# Shaping a minibinder against a Clp protease subunit

The target is the proteolytic subunit of the ATP-dependent Clp protease from Pseudonocardiaceae.

Target sequence: MAASYSDPLFGRMFEGRIVVLGGEVDDTVAGAIVSQLVLLDRASPTEDIRLYITSPGGSLSAGFAIHDAMNQVSADVSTWAVGFVGSVAQFLLCAGAPGKRYALPTARIAMRQPRPTLPATDVAAHSDLYEGWQRELVELTARRTGRDPATVARDLRDGRTMSAMEAKEYGIVDHVVAATRSAPQNN

The binder is a helical protein of 90 residues.

Starting sequence: SKRRSKKIRRALIEVLREFLEFSSIYSPVLIIQFLKLIVVYVKYLNFTSEEFDELLRIMKDYMKKTKPNSKQAKALREAIEEAEKRRRRR

In silico complex, binder last:
């Protein structure tokens, strides 16, 4: 879930261009994240936005809404894995700006197939749509990690779970944050 | 910081205008979440009287085009009420 708008720390984090994706990804969370990205980008289109991700995943369609916003804003969106990051949230983690994808040292990253967002009867009626989104997820993840699509598809099916260092070796993140250092940029 | 705060206040007004002007293109959920962001920032940032007046004008003009019992109308009323409250305290 995104940080609560009523949290007294929200204003300070937002002024620091920090957005938090926490909890399950659904349309409400996606709306909140997209709103924050658009607002921060409009305010300063050349300064990086930091997207901290601590989420087990959720809706594939909501995840793509966030992904599209990350690609549409002018500012680089860096991604930062905290705690557990799974399924569509892992996809968003690897979709951060090139070279700006991070994991904290004890983060756990899981490749898992996203859950359907529609009732079973609607899933059957929209099977081509879900197949298209799942194929795009595999293709985008493969490009972002340097892994072939067959390997990515298998790891998603099998629920492959990784430490921060394993995620770096896989190509999901670029850096594991050292305990004694800030982000690699001196900003 | 004063510079970053001013940039956020200006961006909030500009993005609000865009979202409401083109509301038929944007999802209702996105517009509602942005209006909730306005409620937060009018409480947190020191908007000028001119900035409050501009926010209020934009929101009130859009309210005229909004179905009275919709979720968008509820979110809009909440943002207007908070902005008016904060404007009066200045």
């Amino acid at each position: 879930m995104a940080a609560s708008y009523s949290d007294p720390l929200f204003g300070r984090m937002f002024e620091g261009r920090i957005v938090v994706l926490g909890g399950e990804v659904d349309d409400t969370v996606a709306g909140a994240i997209v709103s924050q990205l658009v607002l921060l980008d409009r305010a300063s289109p050349t300064e990086d936005i930091r997207l901290y991700i601590t989420s087990p995943g959720g809706s594939l369609s909501a995840g793509f809404a966030i992904h599209d916003a990350m690609n549409q804003v002018s500012a680089d969106v860096s991604t930062w894995a905290v705690g557990f990051v799974g399924s569509v949230a892992q996809f968003l983690l690897c979709a951060g700006a090139p070279g700006k994808r991070y994991a904290l040292p004890t983060a756990r990253i899981a490749m898992r197939q996203p859950r359907p967002t529609l009732p079973a009867t609607d899933v059957a009626a929209h099977s081509d749509l879900y197949e298209g989104w799942q194929r795009e997820l595999v293709e985008l993840t493969a490009r972002r990690t340097g892994r072939d699509p067959a390997t990515v598809a298998r790891d998603l099916r099998d629920g492959r779970t990784m430490s921060a260092m394993e995620a770096k070796e896989y190509g999901i993140v670029d850096h594991v944050v050292a305990a004694t250092r800030s982000a690699p940029q001196n900003n | 910081s004063k510079r970053r705060s001013k940039k956020i206040r200006r961006a909030l007004i500009e993005v609000l205008r865009e979202f409401l002007e083109f509301s038929s293109i944007y999802s209702p959920v996105l517009i509602i979440q942005f209006l909730k962001l306005i409620v937060v920032y009018v409480k947190y940032l020191n908007f000028t009287s001119e900035e409050f007046d501009e926010l209020l004008r934009i929101m009130k003009d859009y309210m005229k085009k909004t179905k009275p019992n919709s979720k968008q109308a509820k979110a809009l009323r909440e943002a207007i009420e908070e902005a008016e409250k904060r404007r009066r305290r200045r």

The site on the target is mostly helical. It includes the hydrophobic residues F10, F14, V34, V38 and L39, the small residues G31, A32 and S35, and the charged residues E15, R42 and E47. The binder meets this surface with its first two helices.

Every structure and binding effect described here comes from computational prediction, not measurement. Each variant is made from the current lead, meaning the best design so far, and compared with it.

## F19W and F34A

The variant carrying F19W and F34A is predicted to bind less tightly than the starting design. In binder helix 1, F19 rests against target V38, and tryptophan keeps that contact while also reaching target S35. In helix 2, F34 covers target S35 and L39, whereas alanine only grazes S35. Binder L30 also loses contact with target G31.

Removing the ring at position 34 may leave a gap that the tryptophan cannot make up for, although the two effects cannot be separated. The starting design remains the lead.

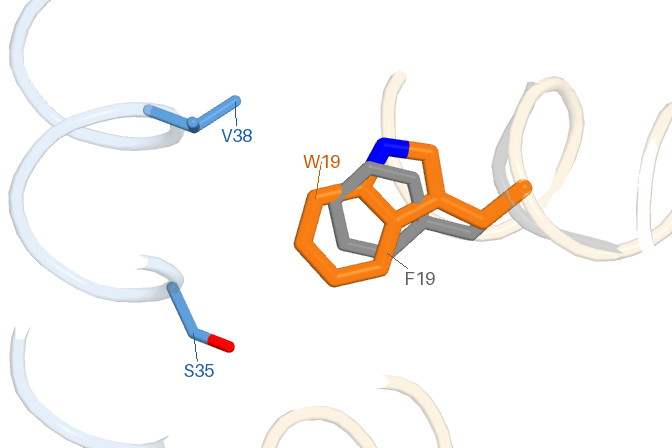
F19W beside target S35 and V38, with the old side chain in gray, the new one in orange and target residues in blue. Dashes in these pictures mark polar contacts in a single prediction; some don't hold up in repeat predictions, and the text doesn't count them.

## L30W

With L30W in place, predicted binding falls sharply. Binder L30, in helix 2, fits against target G31, V34 and S35, but the tryptophan variant cannot be placed reliably on the target. Glycine lets a neighboring helix come very close, so a bulky indole probably has too little room here. Leucine stays.

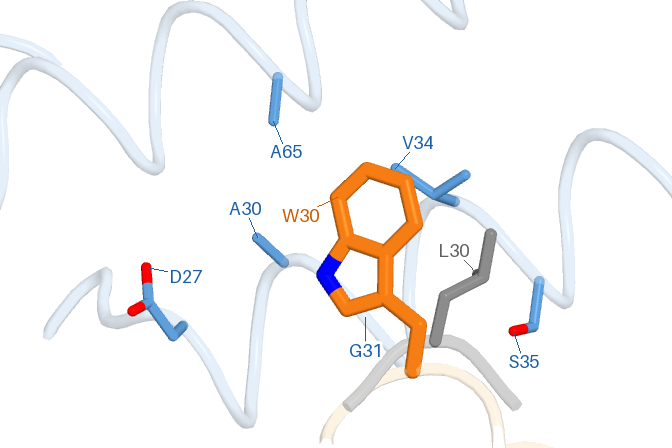
L30W among target D27, A30, G31, V34, S35 and A65.

## S5E and Y44H

After S5E and Y44H, the binder is expected to gain affinity. In binder helix 1, S5 only brushes target E15, and glutamate makes no lasting contact. At the end of helix 2, Y44 lies against target G11 and hydrogen-bonds to the backbone of target R12, while histidine rests on target P8 instead.

The smaller ring may suit this edge of the site, or glutamate may favor the helix more than serine does. Neither can be credited alone, and both pass into the new lead.

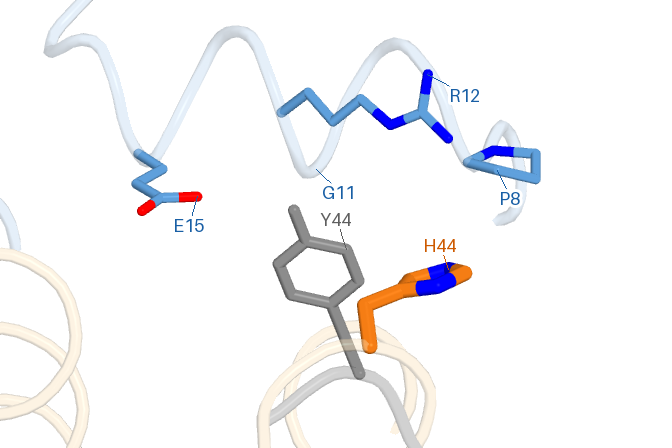
Y44H near target P8, G11, R12 and E15.

## F52L

Under F52L, modelled binding is impaired. Position 52 lies in binder helix 3, and neither side chain makes sustained contact with the target, so the contacts do not explain the loss. The ring may help support the binder's own fold. The current lead keeps F52.

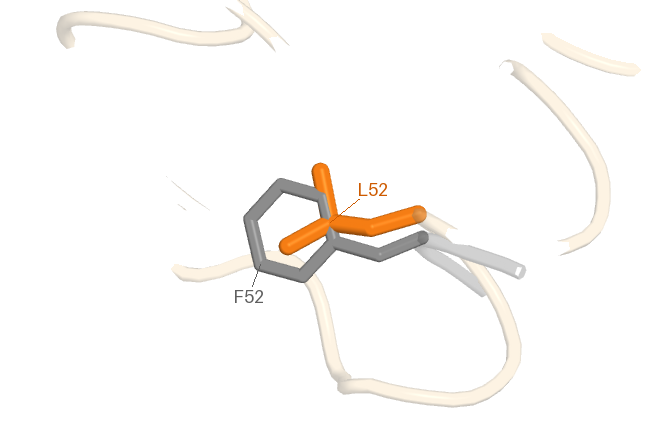
F52L, with no target residue near enough to show.

## E14D, K36L and Y41R

For E14D, K36L and Y41R together, the binding prediction is strongly unfavorable. In the current lead, E14 of helix 1 lightly touches target R42. In helix 2, K36 leans on target Y5, and Y41 sits against target F14 and L39. The variant has no dependable bound arrangement from which to read new contacts.

Y41R is a reasonable suspect because it brings a charge to a hydrophobic patch, but the other substitutions could contribute. None is kept.

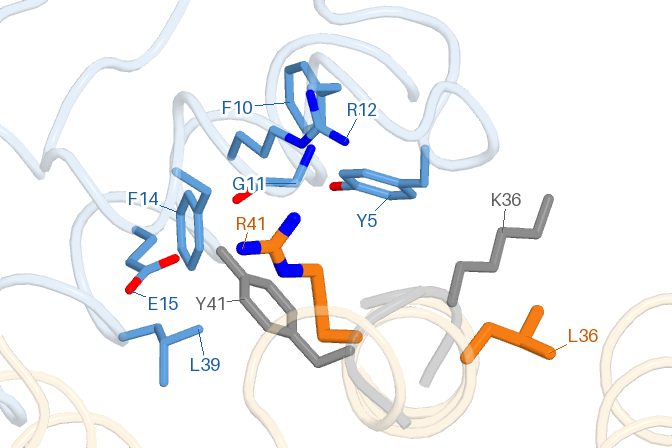
Y41R and K36L overlaid on the current lead's pose, near target residues including Y5, F10, F14 and L39.

## L12F, L30Q and L37Y

The variant with L12F, L30Q and L37Y is predicted to bind far less tightly than the current lead. All three binder leucines touch the target: L12 in helix 1 meets L39, L30 meets G31, V34 and S35, and L37 in helix 2 meets Y5, S35 and Q36. Once they are replaced, the binder's position becomes uncertain.

Two added rings could crowd the interface, while glutamine puts a polar amide where a nonpolar side chain fits. Any of these could be responsible, and the leucines remain.

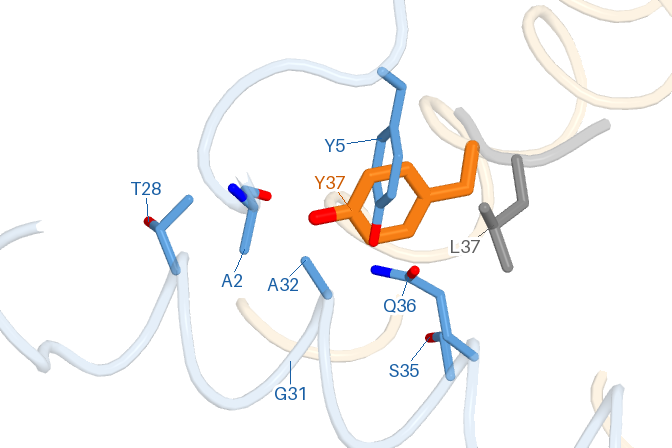
L37Y overlaid on the current lead's pose, near target residues including Y5, A32, S35 and Q36.

## K67P

With K67P in place, computed binding stays about level. Position 67 sits in a binder loop, and neither residue engages the target. Proline restricts the backbone, which loops often tolerate better than helices do. The substitution is not carried forward.

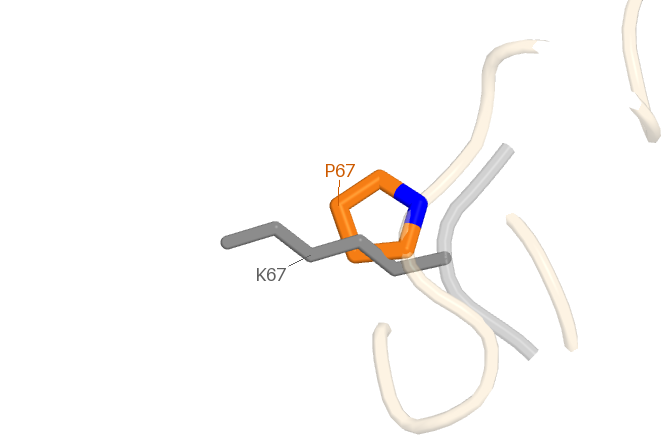
K67P, with no target residue within drawing range.

## F22N

After F22N, the binder shows a predicted gain in affinity. Neither phenylalanine nor asparagine at this helix 1 position holds a contact with the target, so the contacts offer no explanation. Exchanging a large hydrophobic ring for a small polar group might alter how the binder's helices settle together. F22N joins the lead.

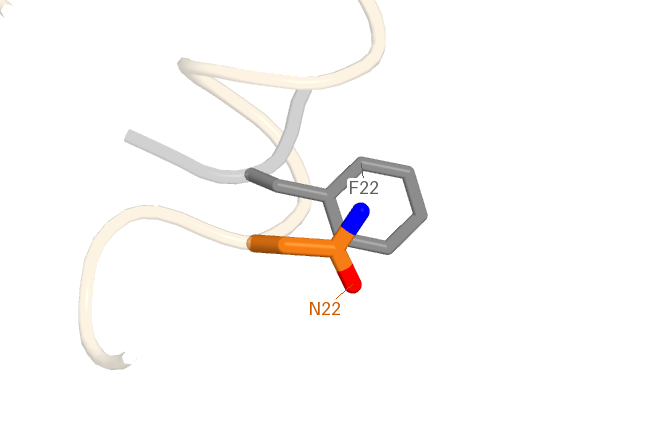
F22N, with no target residue close enough to appear.

## S1N

Under S1N, predicted binding is essentially preserved. The backbone of S1, at the binder's amino terminus, hydrogen-bonds to target E15, while asparagine has no persistent contact. Chain ends are often mobile and exposed to water, so this bond probably contributes little. The current lead retains serine.

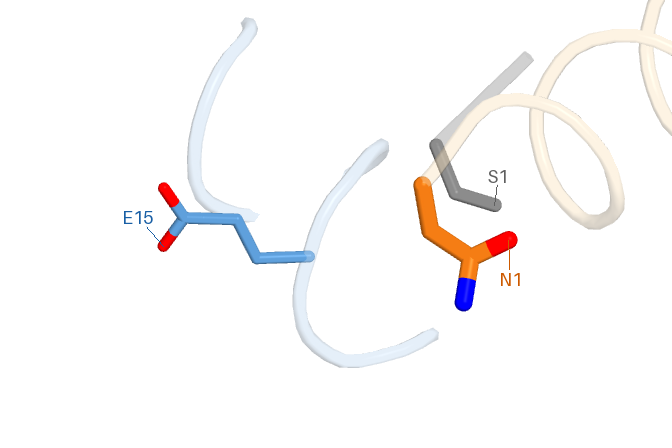
S1N beside target E15.

## S1Y, Q33S and F34L

For S1Y, Q33S and F34L, the computed verdict on binding is strongly unfavorable. Tyrosine at binder position 1 loses the backbone hydrogen bond to target E15 and only skims that residue. In helix 2, Q33 lies on target G31 and A32, while serine keeps the G31 contact and hydrogen-bonds to the A32 backbone. Binder F34 packs against target S35 and bonds to it through its own backbone, but leucine gives up both interactions and meets target L39.

Elsewhere, binder L37 trades target L39 for F10, binder I8 gains contact with target E15, and binder E5 approaches that same negatively charged residue. Shifted packing and charge repulsion could both matter, with no single substitution clearly responsible. All three are dropped.

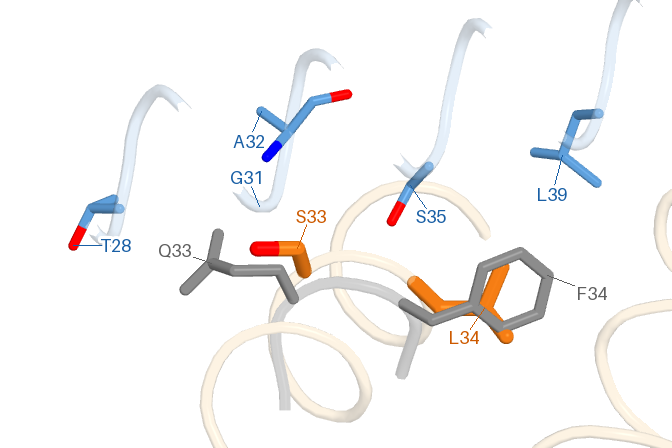
Q33S and F34L with target T28, G31, A32, S35 and L39.

## F34Y, I38V and E81K

The variant combining F34Y, I38V and E81K is expected to bind more tightly than the current lead. Binder Y34 keeps phenylalanine's packing and backbone hydrogen bond with target S35. Binder positions 38, in helix 2, and 81, in helix 4, have no stable target contact before or after.

These unchanged contacts do not reveal the source of the gain. All three substitutions enter the lead together.

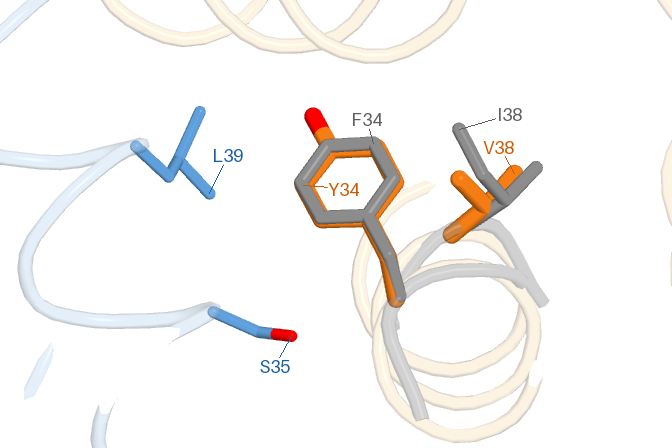
F34Y and I38V with target S35 and L39.

## E5D and Y34R

With E5D and Y34R in place, modelled binding drops steeply. Binder E5 makes only glancing contact with target F14, whereas Y34 sits against target S35. The variant yields no trustworthy bound structure.

Replacing an interface ring with a flexible, charged arginine seems the likelier cause, though aspartate could also weaken helix 1. The current lead is unchanged.

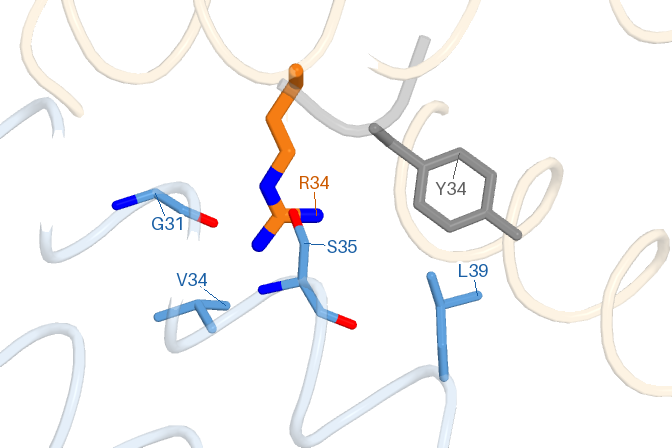
Y34R near target G31, V34, S35 and L39.

## K7E, L30A and Q33N

After K7E, L30A and Q33N, the binder is predicted to suffer a large loss in affinity. K7 in binder helix 1 just reaches target A43 and S44. Binder L30 and Q33 both contact target G31, with L30 also covering V34 and S35, and Q33 covering A32. How the variant would sit on the target is unresolved.

Shortening both helix 2 side chains plausibly removes close packing, although the charge reversal may also count. None of these substitutions is retained.

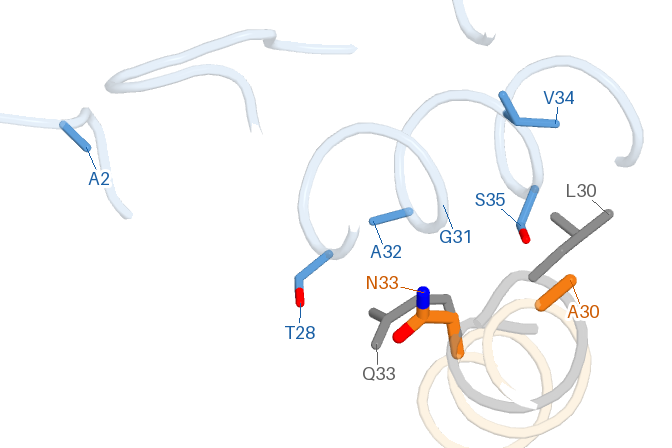
Q33N and L30A near target residues including G31, A32, V34 and S35.

## E14D

Under E14D alone, computed binding is roughly preserved. Binder E14 forms a salt bridge with target R42 in the current lead, and the shorter aspartate hardly reaches it. The bridge therefore appears dispensable, perhaps because water competes for both charges.

This also points toward K36L or Y41R as the cause of the earlier loss involving E14D, although the lead has changed since then. Glutamate stays.

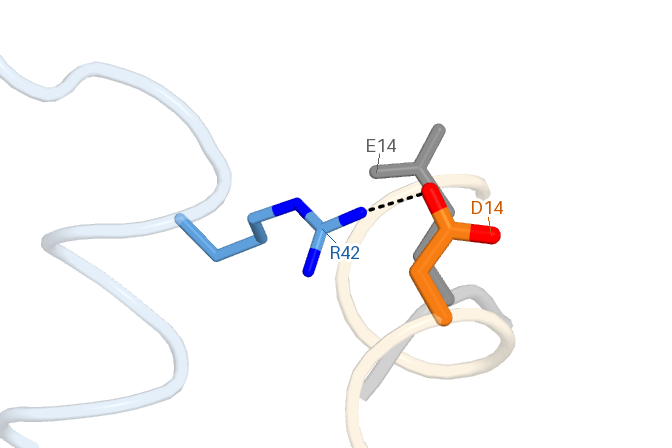
E14D beside target R42.

## S24A and Y34F

For S24A and Y34F, the binding prediction is about neutral. Position 24 in binder helix 1 has no regular target partner as either residue. F34 keeps the same packing and backbone hydrogen bond with target S35 as Y34.

Unless S24A masks a difference, the tyrosine hydroxyl seems to add little, which cautions against crediting F34Y alone for the earlier gain. Neither substitution is adopted.

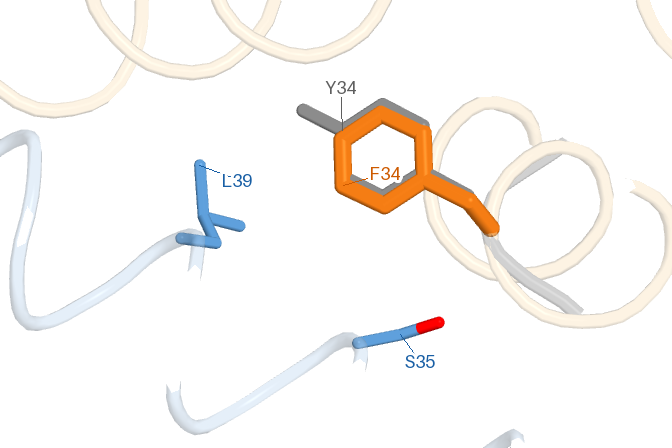
Y34F with target S35 and L39.

## K7L, V29E and L37T

The variant with K7L, V29E and L37T is predicted to bind much less tightly than the current lead. Binder K7 has marginal contact with target A43 and S44, as does V29 in helix 2 with target D27 and T28. Binder L37 nestles against target S35, Q36 and L39. No reliable placement emerges for the variant.

Threonine may be too short and polar to replace leucine, and the new glutamate may repel target D27. These possibilities remain entangled, and the variant is set aside.

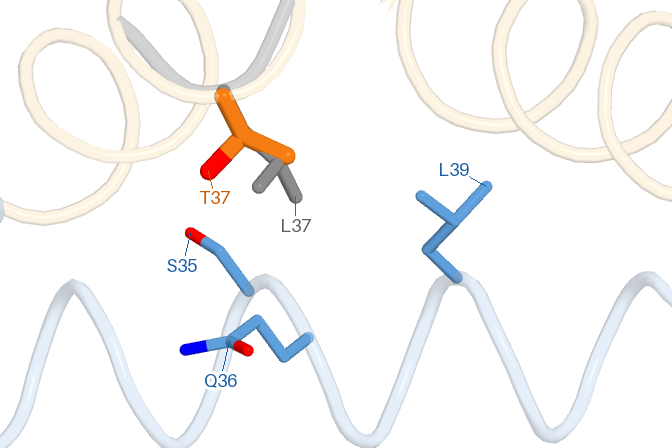
L37T overlaid on the current lead's pose, with target S35, Q36 and L39.

## The final design

The best design overall carries S5E, F22N, F34Y, I38V, Y44H and E81K. It is predicted to bind far better than the starting design, and its interface is modelled with confidence.

Final sequence: SKRREKKIRRALIEVLREFLENSSIYSPVLIIQYLKLVVVYVKHLNFTSEEFDELLRIMKDYMKKTKPNSKQAKALREAIKEAEKRRRRR

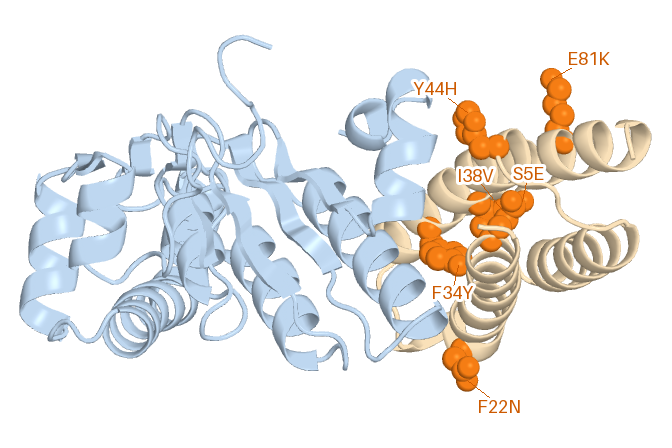
The whole final complex, with the target in pale blue, the binder in pale orange and side chains that differ from the start as orange spheres.

## What this target wants from a binder

The predictions favor a closely fitted, largely hydrophobic face on binder helix 2. L30 lies against target G31, V34 and S35, an aromatic residue at position 34 covers target S35, and L37 meets target S35, Q36 and L39. Binder Q33 flanks them at target G31 and A32. Farther along, binder V40, Y41, H44 and the loop residue L45 gather around target F10.

From helix 1, binder I8, A11, L12 and V15 add nonpolar packing across target F14, V38, L39, R42 and A43. Binder R4 pairs with target E15 and E47, though its importance is untested. The hydrogen bond from binder S1 and the salt bridge from binder E14 appear expendable.

The predictions favor keeping leucine at binder position 30, where tryptophan alone causes a large loss, and either phenylalanine or tyrosine at 34. With less certainty, because the substitutions come in groups, they disfavor alanine or glutamine at 30, shorter side chains at 33, nonaromatic residues at 34, tyrosine or threonine at 37, and arginine at 41. They also favor binder N22 and F52, so residues without a steady target contact deserve attention too.